# Mutating a minibinder against a bacterial S24/S26 peptidase domain

The surface covered by this binder was a largely hydrophobic stretch of the target's β-strands, with a helix along one side and polar and charged residues around the rim. The target was a bacterial peptidase S24/S26A/S26B/S26C domain-containing protein. All structures and binding outcomes here were computed, not measured.

Target sequence: MGATSERSYAFRMDFLLRKGNPNAMVLMRVAGDSMQPEIMDNDVVLIDQSKKDIIPGKIFAVGFEEAIYLKRIDMIPGKVILKSVNEERYPPISLDAQGDMAEQFRVIGKVIWSGREYR

Starting binder, 67 residues: SEEYAAIYDVFKIRFKNSKNEKDKELLKKAKEVFEEYENGGMSFKELLDELLDIQKKSPTMSPSYVQ

This is the structural model for those sequences.
């Protein structure tokens, strides 16, 4: 890595570390339109799997049975609300925050970046 | 932009730290793919496709589709 590459690398590392933990990050390709228009079919997202604490209004990758979905997660008394950006086609899913919430879904990680050429 | 290069840095970090020999081979491929992108030899979409394919071949990283 030459001198120019070293300066570029330091800038990229600073940027990446402000986003999260690179050792826990993975890419995932989006299949479907549930997060339109914010995240589109065939977009790529970067997921930080070390960030599993729910932050209301942020987008997470969540496992639900055998599939992984992107959802905004909101919390209200007694309930967790899984929301798609495309609410007309994908209504919110309400889960009981007490009891078997872990059996209903699991948080995979937080979306920290999504890739489109003109974001 | 620097954000796109940071995506490659994730692979570099994870594969460099891996004890798995396949991941070390995949790091070499990831470097070649990213260099081709930087030299204008592929589009950003093609870069992401290649990195996803590399991740899919890794024994230690999970390939995924998300809905």
């Amino acid at each position: 890595m030459g001198a120019t590459s070293e300066r570029s690398y330091a800038f990229r590392m600073d940027f990446l570390l402000r986003k999260g933990n690179p050792n826990a990050m993975v890419l995932m390709r989006v299949a479907g339109d549930s997060m339109q228009p914010e995240i589109m079919d065939n977009d790529v997202v970067l997921i930080d799997q070390s960030k599993k604490d729910i932050i209301p209004g942020k987008i997470f990758a969540v496992g639900f049975e055998e599939a992984i979905y992107l959802k905004r997660i909101d919390m209200i008394p007694g309930k967790v609300i899984l929301k798609s950006v495309n609410e007309e086609r994908y209504p919110p899913i309400s889960l009981d925050a007490q009891g078997d919430m872990a059996e209903q879904f699991r948080v995979i990680g937080k979306v920290i970046w999504s890739g489109r050429e003109y974001r | 932009s620097e954000e796109y290069a940071a995506i490659y840095d994730v692979f570099k970090i994870r594969f460099k730290n891996s004890k798995n020999e396949k991941d070390k081979e995949l790091l070499k491929k990831a470097k070649e793919v990213f260099e081709e992108y930087e030299n204008g030899g592929m589009s950003f979409k093609e870069l992401l496709d290649e990195l996803l394919d590399i991740q899919k071949k890794s024994p230690t990283m999970s390939p995924s589709y998300v809905q």

In the starting model, binder helix 1 lay against the target's helix and reached Leu27, Leu46 and Trp113 on the strands. Binder helix 3 covered target Val44 and Arg29, and the C-terminal tail paired with the target's backbone like an extra strand. Each round mutated the incumbent, the best design up to that point, and was compared with it.

## Helices 1 and 3 and the two termini

Round 1 combined I7T and D49Y, which were predicted to render the binder far less potent. No reliable bound arrangement emerged. Binder Ile7 had rested on target Leu27, Leu46 and Trp113, while Asp49 in helix 3 had formed a salt bridge with target Arg29. Threonine brought a hydroxyl to a greasy patch, and tyrosine replaced a charge with a bulky ring. Either could have been responsible, and the starting design stayed.

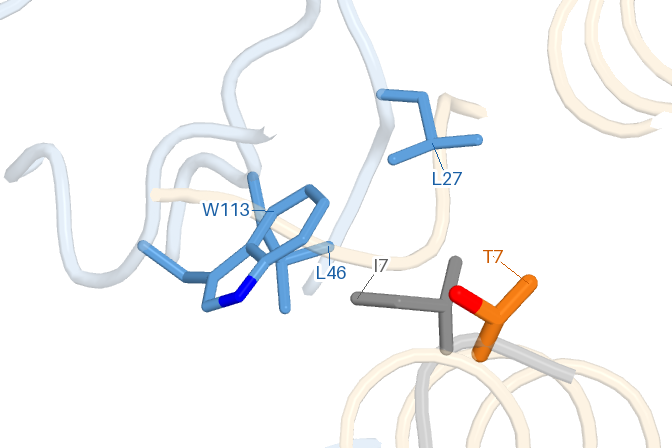
I7T overlaid on the earlier design's pose near target Leu27, Leu46 and Trp113, with the old side chain gray, the new one orange and target residues blue. Here and below, any dashes link polar atoms that lie close in one sampled model; the text follows the consensus of the predictions, so the two can differ.

Round 2 paired E2D with P63S, and according to the prediction the binder held the target better. At the N-terminus, Asp2 kept the glutamate's hydrogen bond to target Ser8 and also leaned on Arg12. In the tail, Pro63 had made no lasting contact, whereas Ser63 nestled against target Val26 and Met28 and hydrogen-bonded to the backbone of Leu27. Serine offers hydrogen-bond donors that proline lacks, which may have helped seat the tail, though neither mutation was tested alone. Both were carried forward.

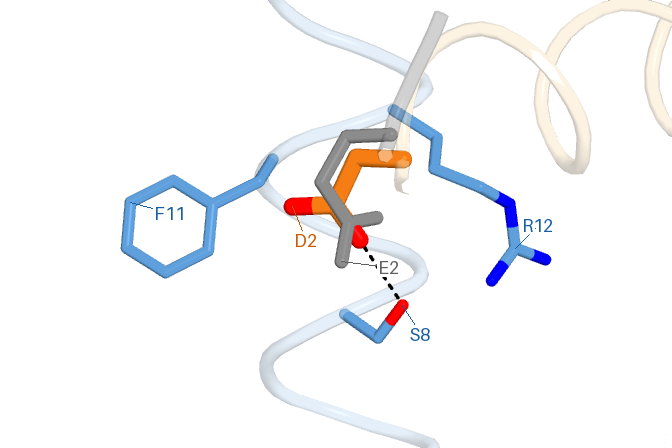
E2D with target Ser8, Phe11 and Arg12.

In round 3 the binder carried F11M and K45I, and its predicted affinity fell sharply. Met11 in helix 1 still touched target Leu27, as the phenylalanine had. Ile45 in helix 3 kept the lysine's contacts with target Glu117 but lost Tyr118, and binder Ser63 lost its hydrogen bond. Giving up a rigid ring, or a positive charge beside a glutamate, could each have been costly. The pair was dropped.

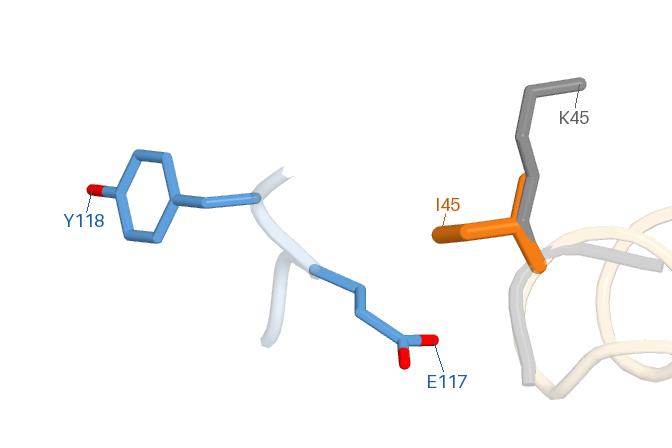
K45I with target Glu117 and Tyr118.

Round 4 tried D9E, with which the target was expected to be held more weakly. Binder Asp9 in helix 1 had lain against target Tyr9 and Arg12, forming a salt bridge with the latter. Glutamate preserved the bridge but no longer touched Tyr9, and neighboring binder Val10 came off target Leu46. The longer acid perhaps fitted less neatly, so Asp9 stayed.

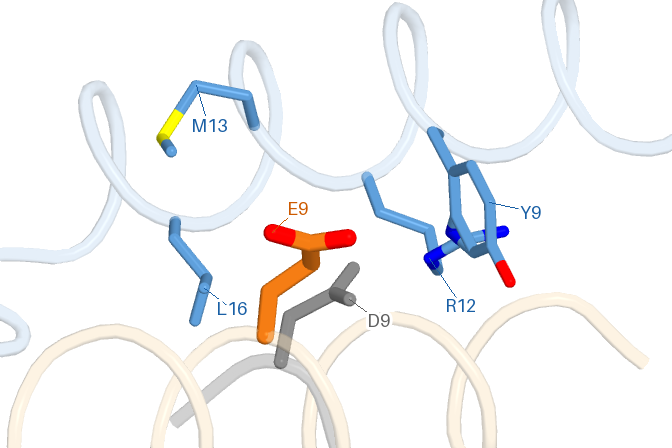
D9E with target Tyr9, Arg12, Met13 and Leu16.

Round 5 brought D2S and S63M, and the direction of predicted binding was downward. Ser2 touched target Phe11 but gave up the aspartate's contacts with Ser8 and Arg12. Met63 kept target Met28 while losing Val26 and the hydrogen bond to Leu27. The lost polar contacts were a plausible cause, although the blame could not be divided between the two sites. The incumbent stood.

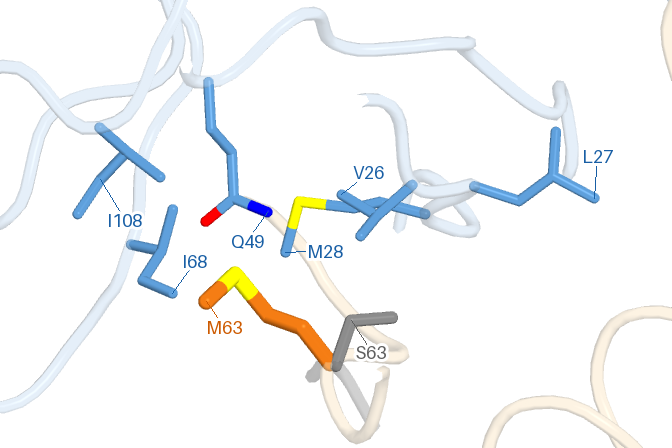
S63M among target residues including Val26, Leu27 and Met28.

## Helix 3 and the C-terminal tail

Round 6 introduced L48Y, which was modelled as making the binder much less potent. Binder Leu48 had sat on target Val44. Tyrosine kept that contact and reached Arg29, but binder Phe44 came away from target Trp113, Gln55 stopped resting on Leu27, and Asp2 lost its bond to Ser8. Such scattered losses suggested that the ring was too large and shifted the binder. Leucine was retained.

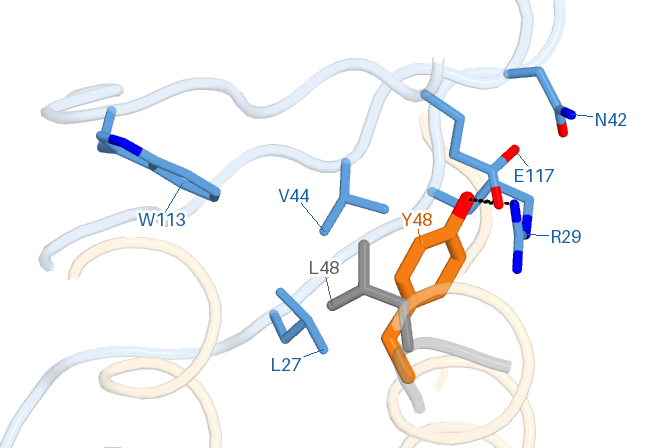
L48Y among target residues including Arg29, Val44 and Trp113.

Round 7 combined L52S and Q55W, and the prediction made the binder worse at holding the target. Binder Leu52 had covered target Leu27, while Gln55 had touched Val26 and Leu27 and hydrogen-bonded to the Leu27 backbone. The variant docked differently, with Ser52 against target Arg12 and Trp55 only grazing Met13. Losing both a hydrophobic contact and a well-placed amide probably loosened helix 3 from the strand. Neither mutation was kept.

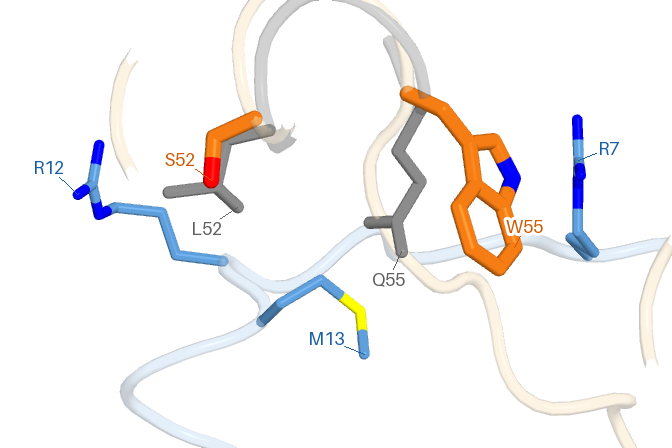
L52S and Q55W near target Arg7, Arg12 and Met13, with the old binder overlaid on the new pose.

With Y65E in round 8, the computed affinity rose. Binder Tyr65 in the tail had touched target Arg29 and Ala31, and glutamate kept only Ala31, while distant binder Asp2 picked up target Phe11. An acid in the neighborhood of Arg29 may have been electrostatically favorable, but no salt bridge appeared, so the contacts did not really explain the gain. Y65E joined the incumbent.

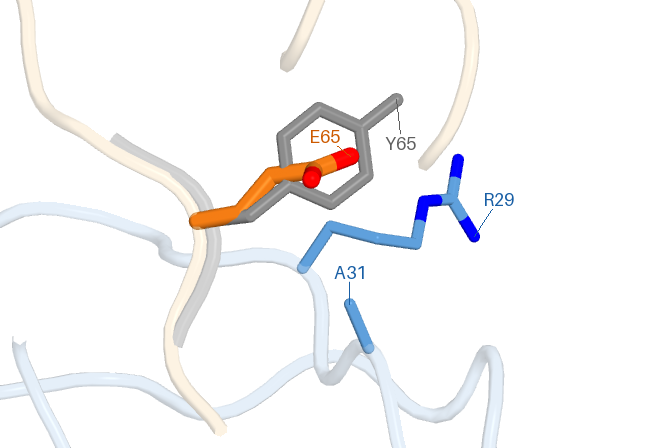
Y65E with target Arg29 and Ala31.

Round 9 tested K45R, and the target was predicted to be held about equally tightly. Binder Lys45 had rested on target Glu117. Arginine did too, and added hydrogen bonds to the side chain and backbone of target Asn42, but it also brought its positive charge close to Arg29. Attraction and repulsion may have roughly cancelled. The incumbent kept its lysine.

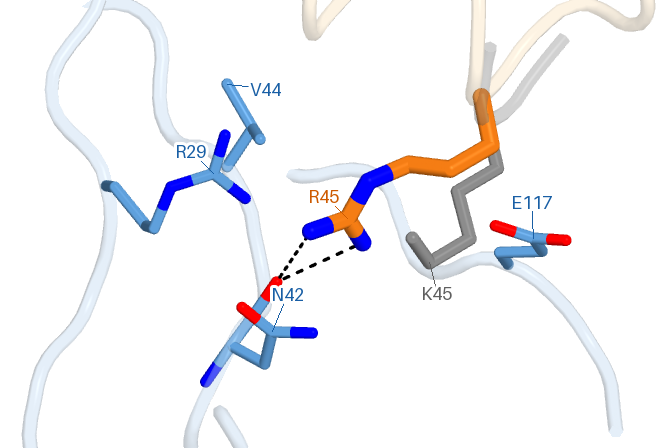
K45R with target Arg29, Asn42, Val44 and Glu117.

## Helix 1 and the rest of the bundle

In round 10 the mutation was A5G, and predicted binding went steeply downward. The methyl group of binder Ala5 had lain against target Arg12. Glycine made a backbone hydrogen bond to that arginine instead, but binder Asp2 lost both Ser8 and Phe11 on the target. Glycine favors helices much less than alanine does, so the start of helix 1 may have loosened. Ala5 stayed.

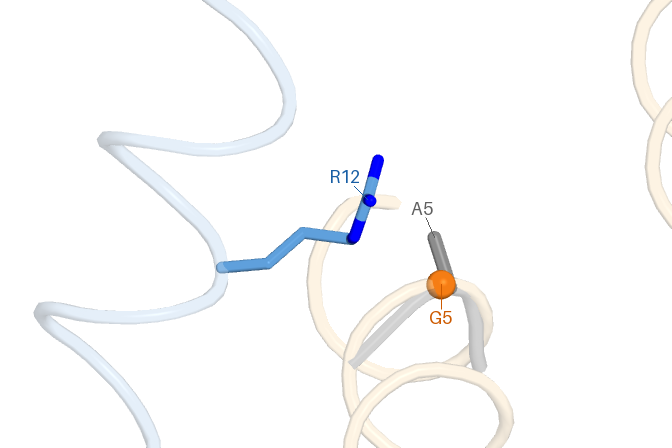
A5G with target Arg12.

Round 11 made F34Y, which the model suggested would render the binder far less potent. Neither residue at this position in helix 2 made steady contact with the target, yet binder Met61 lost target Val26, and Ser63 lost Val26 and Met28. The added hydroxyl might have disturbed the binder's own packing and thereby its tail, but no direct contact accounted for the result. The mutation was discarded.

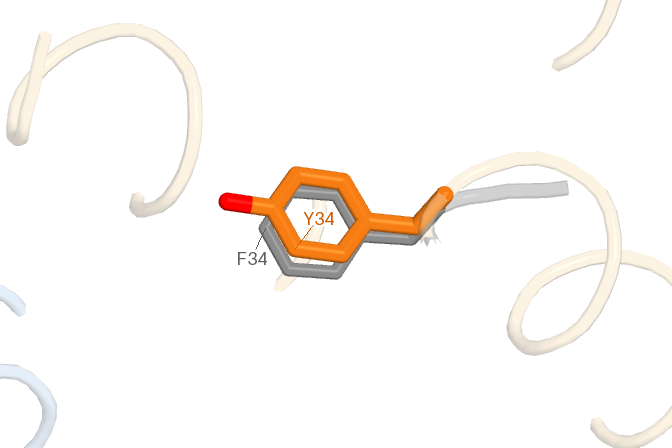
F34Y, with no target residue near enough to be drawn.

Round 12 tried F44P, and by the prediction the binder became better at holding the target. Binder Phe44 had touched target Trp113, whereas proline had no persistent partner. Nearby, target Leu46 traded binder Val10 for Ile7. These contacts offered little explanation, but the position lay at the start of helix 3, where proline is often well tolerated and may have stiffened the backbone. Pro44 was carried forward.

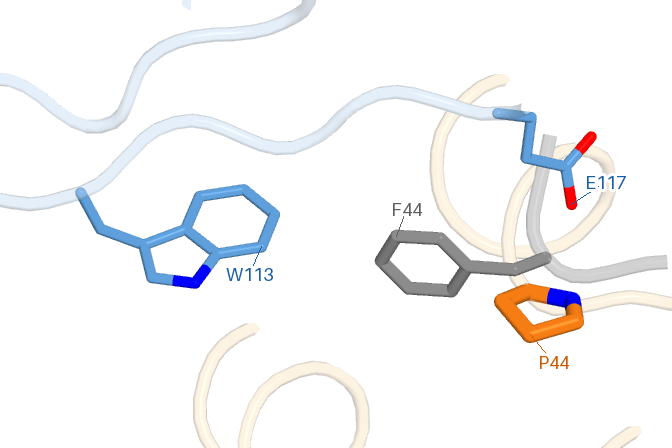
F44P with target Trp113 and Glu117.

When the binder carried D9R in round 13, its expected affinity held roughly steady. Binder Asp9 had touched target Tyr9 and paired with Arg12. Arginine instead formed a salt bridge with target Asp14 and leaned on Leu17, while binder Asp2 and Ala5 came off Arg12. The new partners apparently made up for the old. Together with D9E, this suggested that fit mattered more here than the sign of the charge. Asp9 was retained.

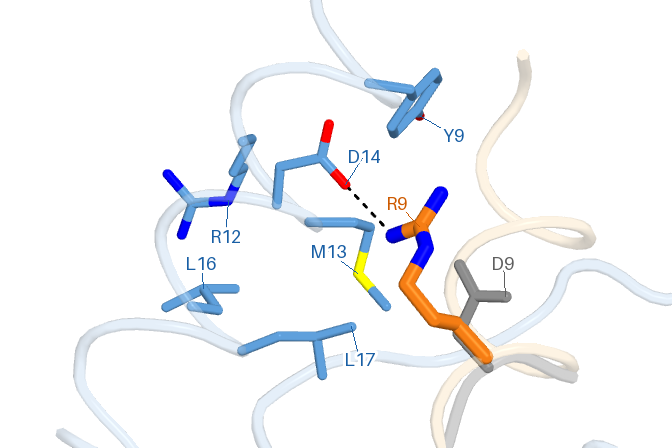
D9R among target residues including Tyr9, Arg12, Asp14 and Leu17.

## Around target Arg29 and Trp113

Round 14 tested D49N, under which the target was modelled as being held about as tightly as before. The salt bridge from binder Asp49 to target Arg29 became a hydrogen bond, and binder Ile7 lost target Leu46. A neutral amide of similar size seemed sufficient, so lost charge alone was an unlikely explanation for round 1. The incumbent was unchanged.

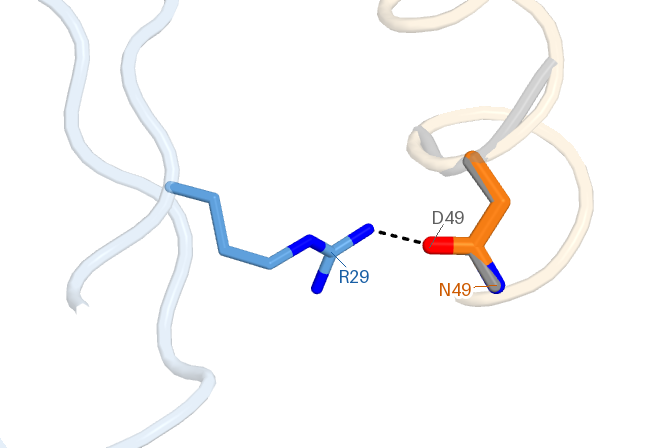
D49N with target Arg29.

Round 15 paired I7K with K45E, and the predicted direction of binding was strongly downward. The model could not place the binder with confidence. Binder Ile7 had been lodged against target Leu27, Leu46 and Trp113, an unwelcoming setting for a charged lysine. Binder Lys45 had sat near target Arg29 and against Glu117, where an acid might attract the first but repel the second. The effects could not be separated, and both mutations were dropped.

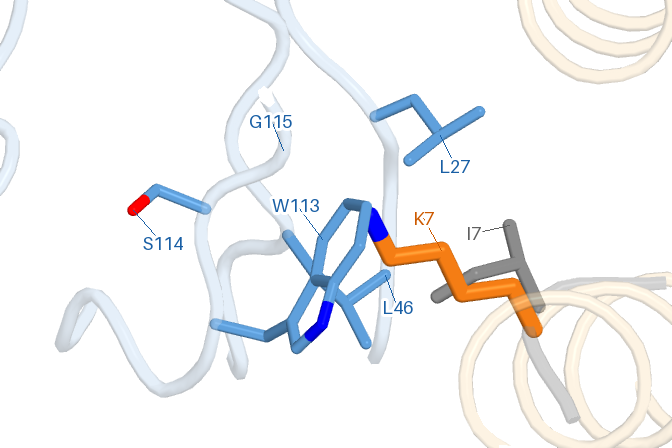
I7K overlaid on the earlier design's pose, among target residues including Leu27, Leu46 and Trp113.

Round 16 combined I7V and K45R, which were predicted to render the binder more potent. The smaller Val7 kept target Leu27 and Trp113, gave up Leu46 and remained nonpolar. Arg45 hydrogen-bonded to target Asn42 and now formed a salt bridge with Glu117, though it was still close to Arg29. K45R alone had made little difference in round 9, but that preceded F44P, so the gain could not be assigned to valine alone. Both mutations were kept.

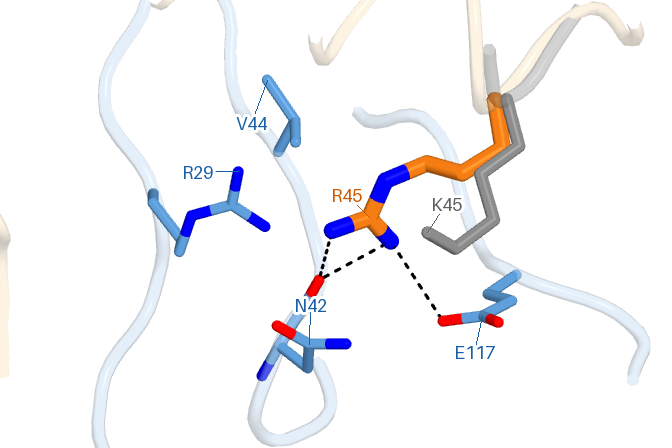
K45R with target Arg29, Asn42, Val44 and Glu117.

## The whole interface

The round 16 design was the best overall, carrying E2D, I7V, F44P, K45R, P63S and Y65E. Its predicted binding was far better than that of the starting design, and its interface was modelled with confidence.

Final binder: SDEYAAVYDVFKIRFKNSKNEKDKELLKKAKEVFEEYENGGMSPRELLDELLDIQKKSPTMSSSEVQ

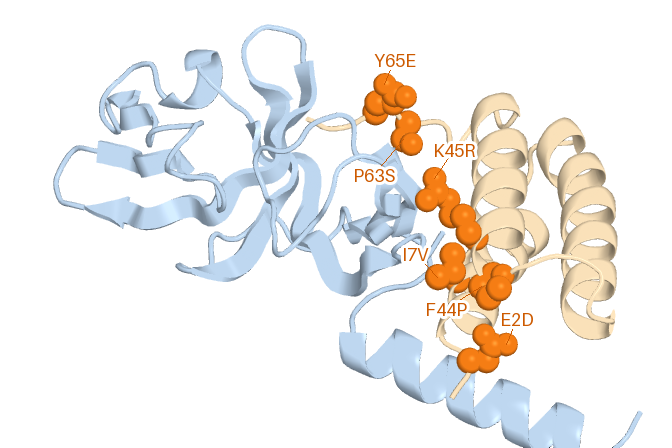
The final complex, with the target pale blue, the binder pale orange and side chains that differ from the start shown as orange spheres.

The predictions favored nonpolar side chains of suitable size over the target's Leu27, Val44 and Trp113: binder Val7, Phe11, Leu48 and Leu52. Against the target's helix, they favored alanine at binder position 5 and a well-fitting charged residue at 9, where aspartate and arginine fared alike. Polar partners suited the rim, with binder Arg45 reaching target Asn42 and Glu117, and aspartate or asparagine at 49 meeting Arg29.

Along the target's strands, the best model used binder Gln55 and Ser63 to hydrogen-bond to the Leu27 backbone. Binder Val66 and Gln67, never mutated, anchored the tail through backbone pairing and packing around target Ile68 and Tyr69. The predictions also preferred glutamate to tyrosine at binder position 65, and proline to phenylalanine at 44, although each gave up a contact.

They disfavored glycine at binder position 5, glutamate at 9, and tyrosine at 34 or 48. Polar or charged residues at 7 also looked worth avoiding, though that evidence came only from paired mutations.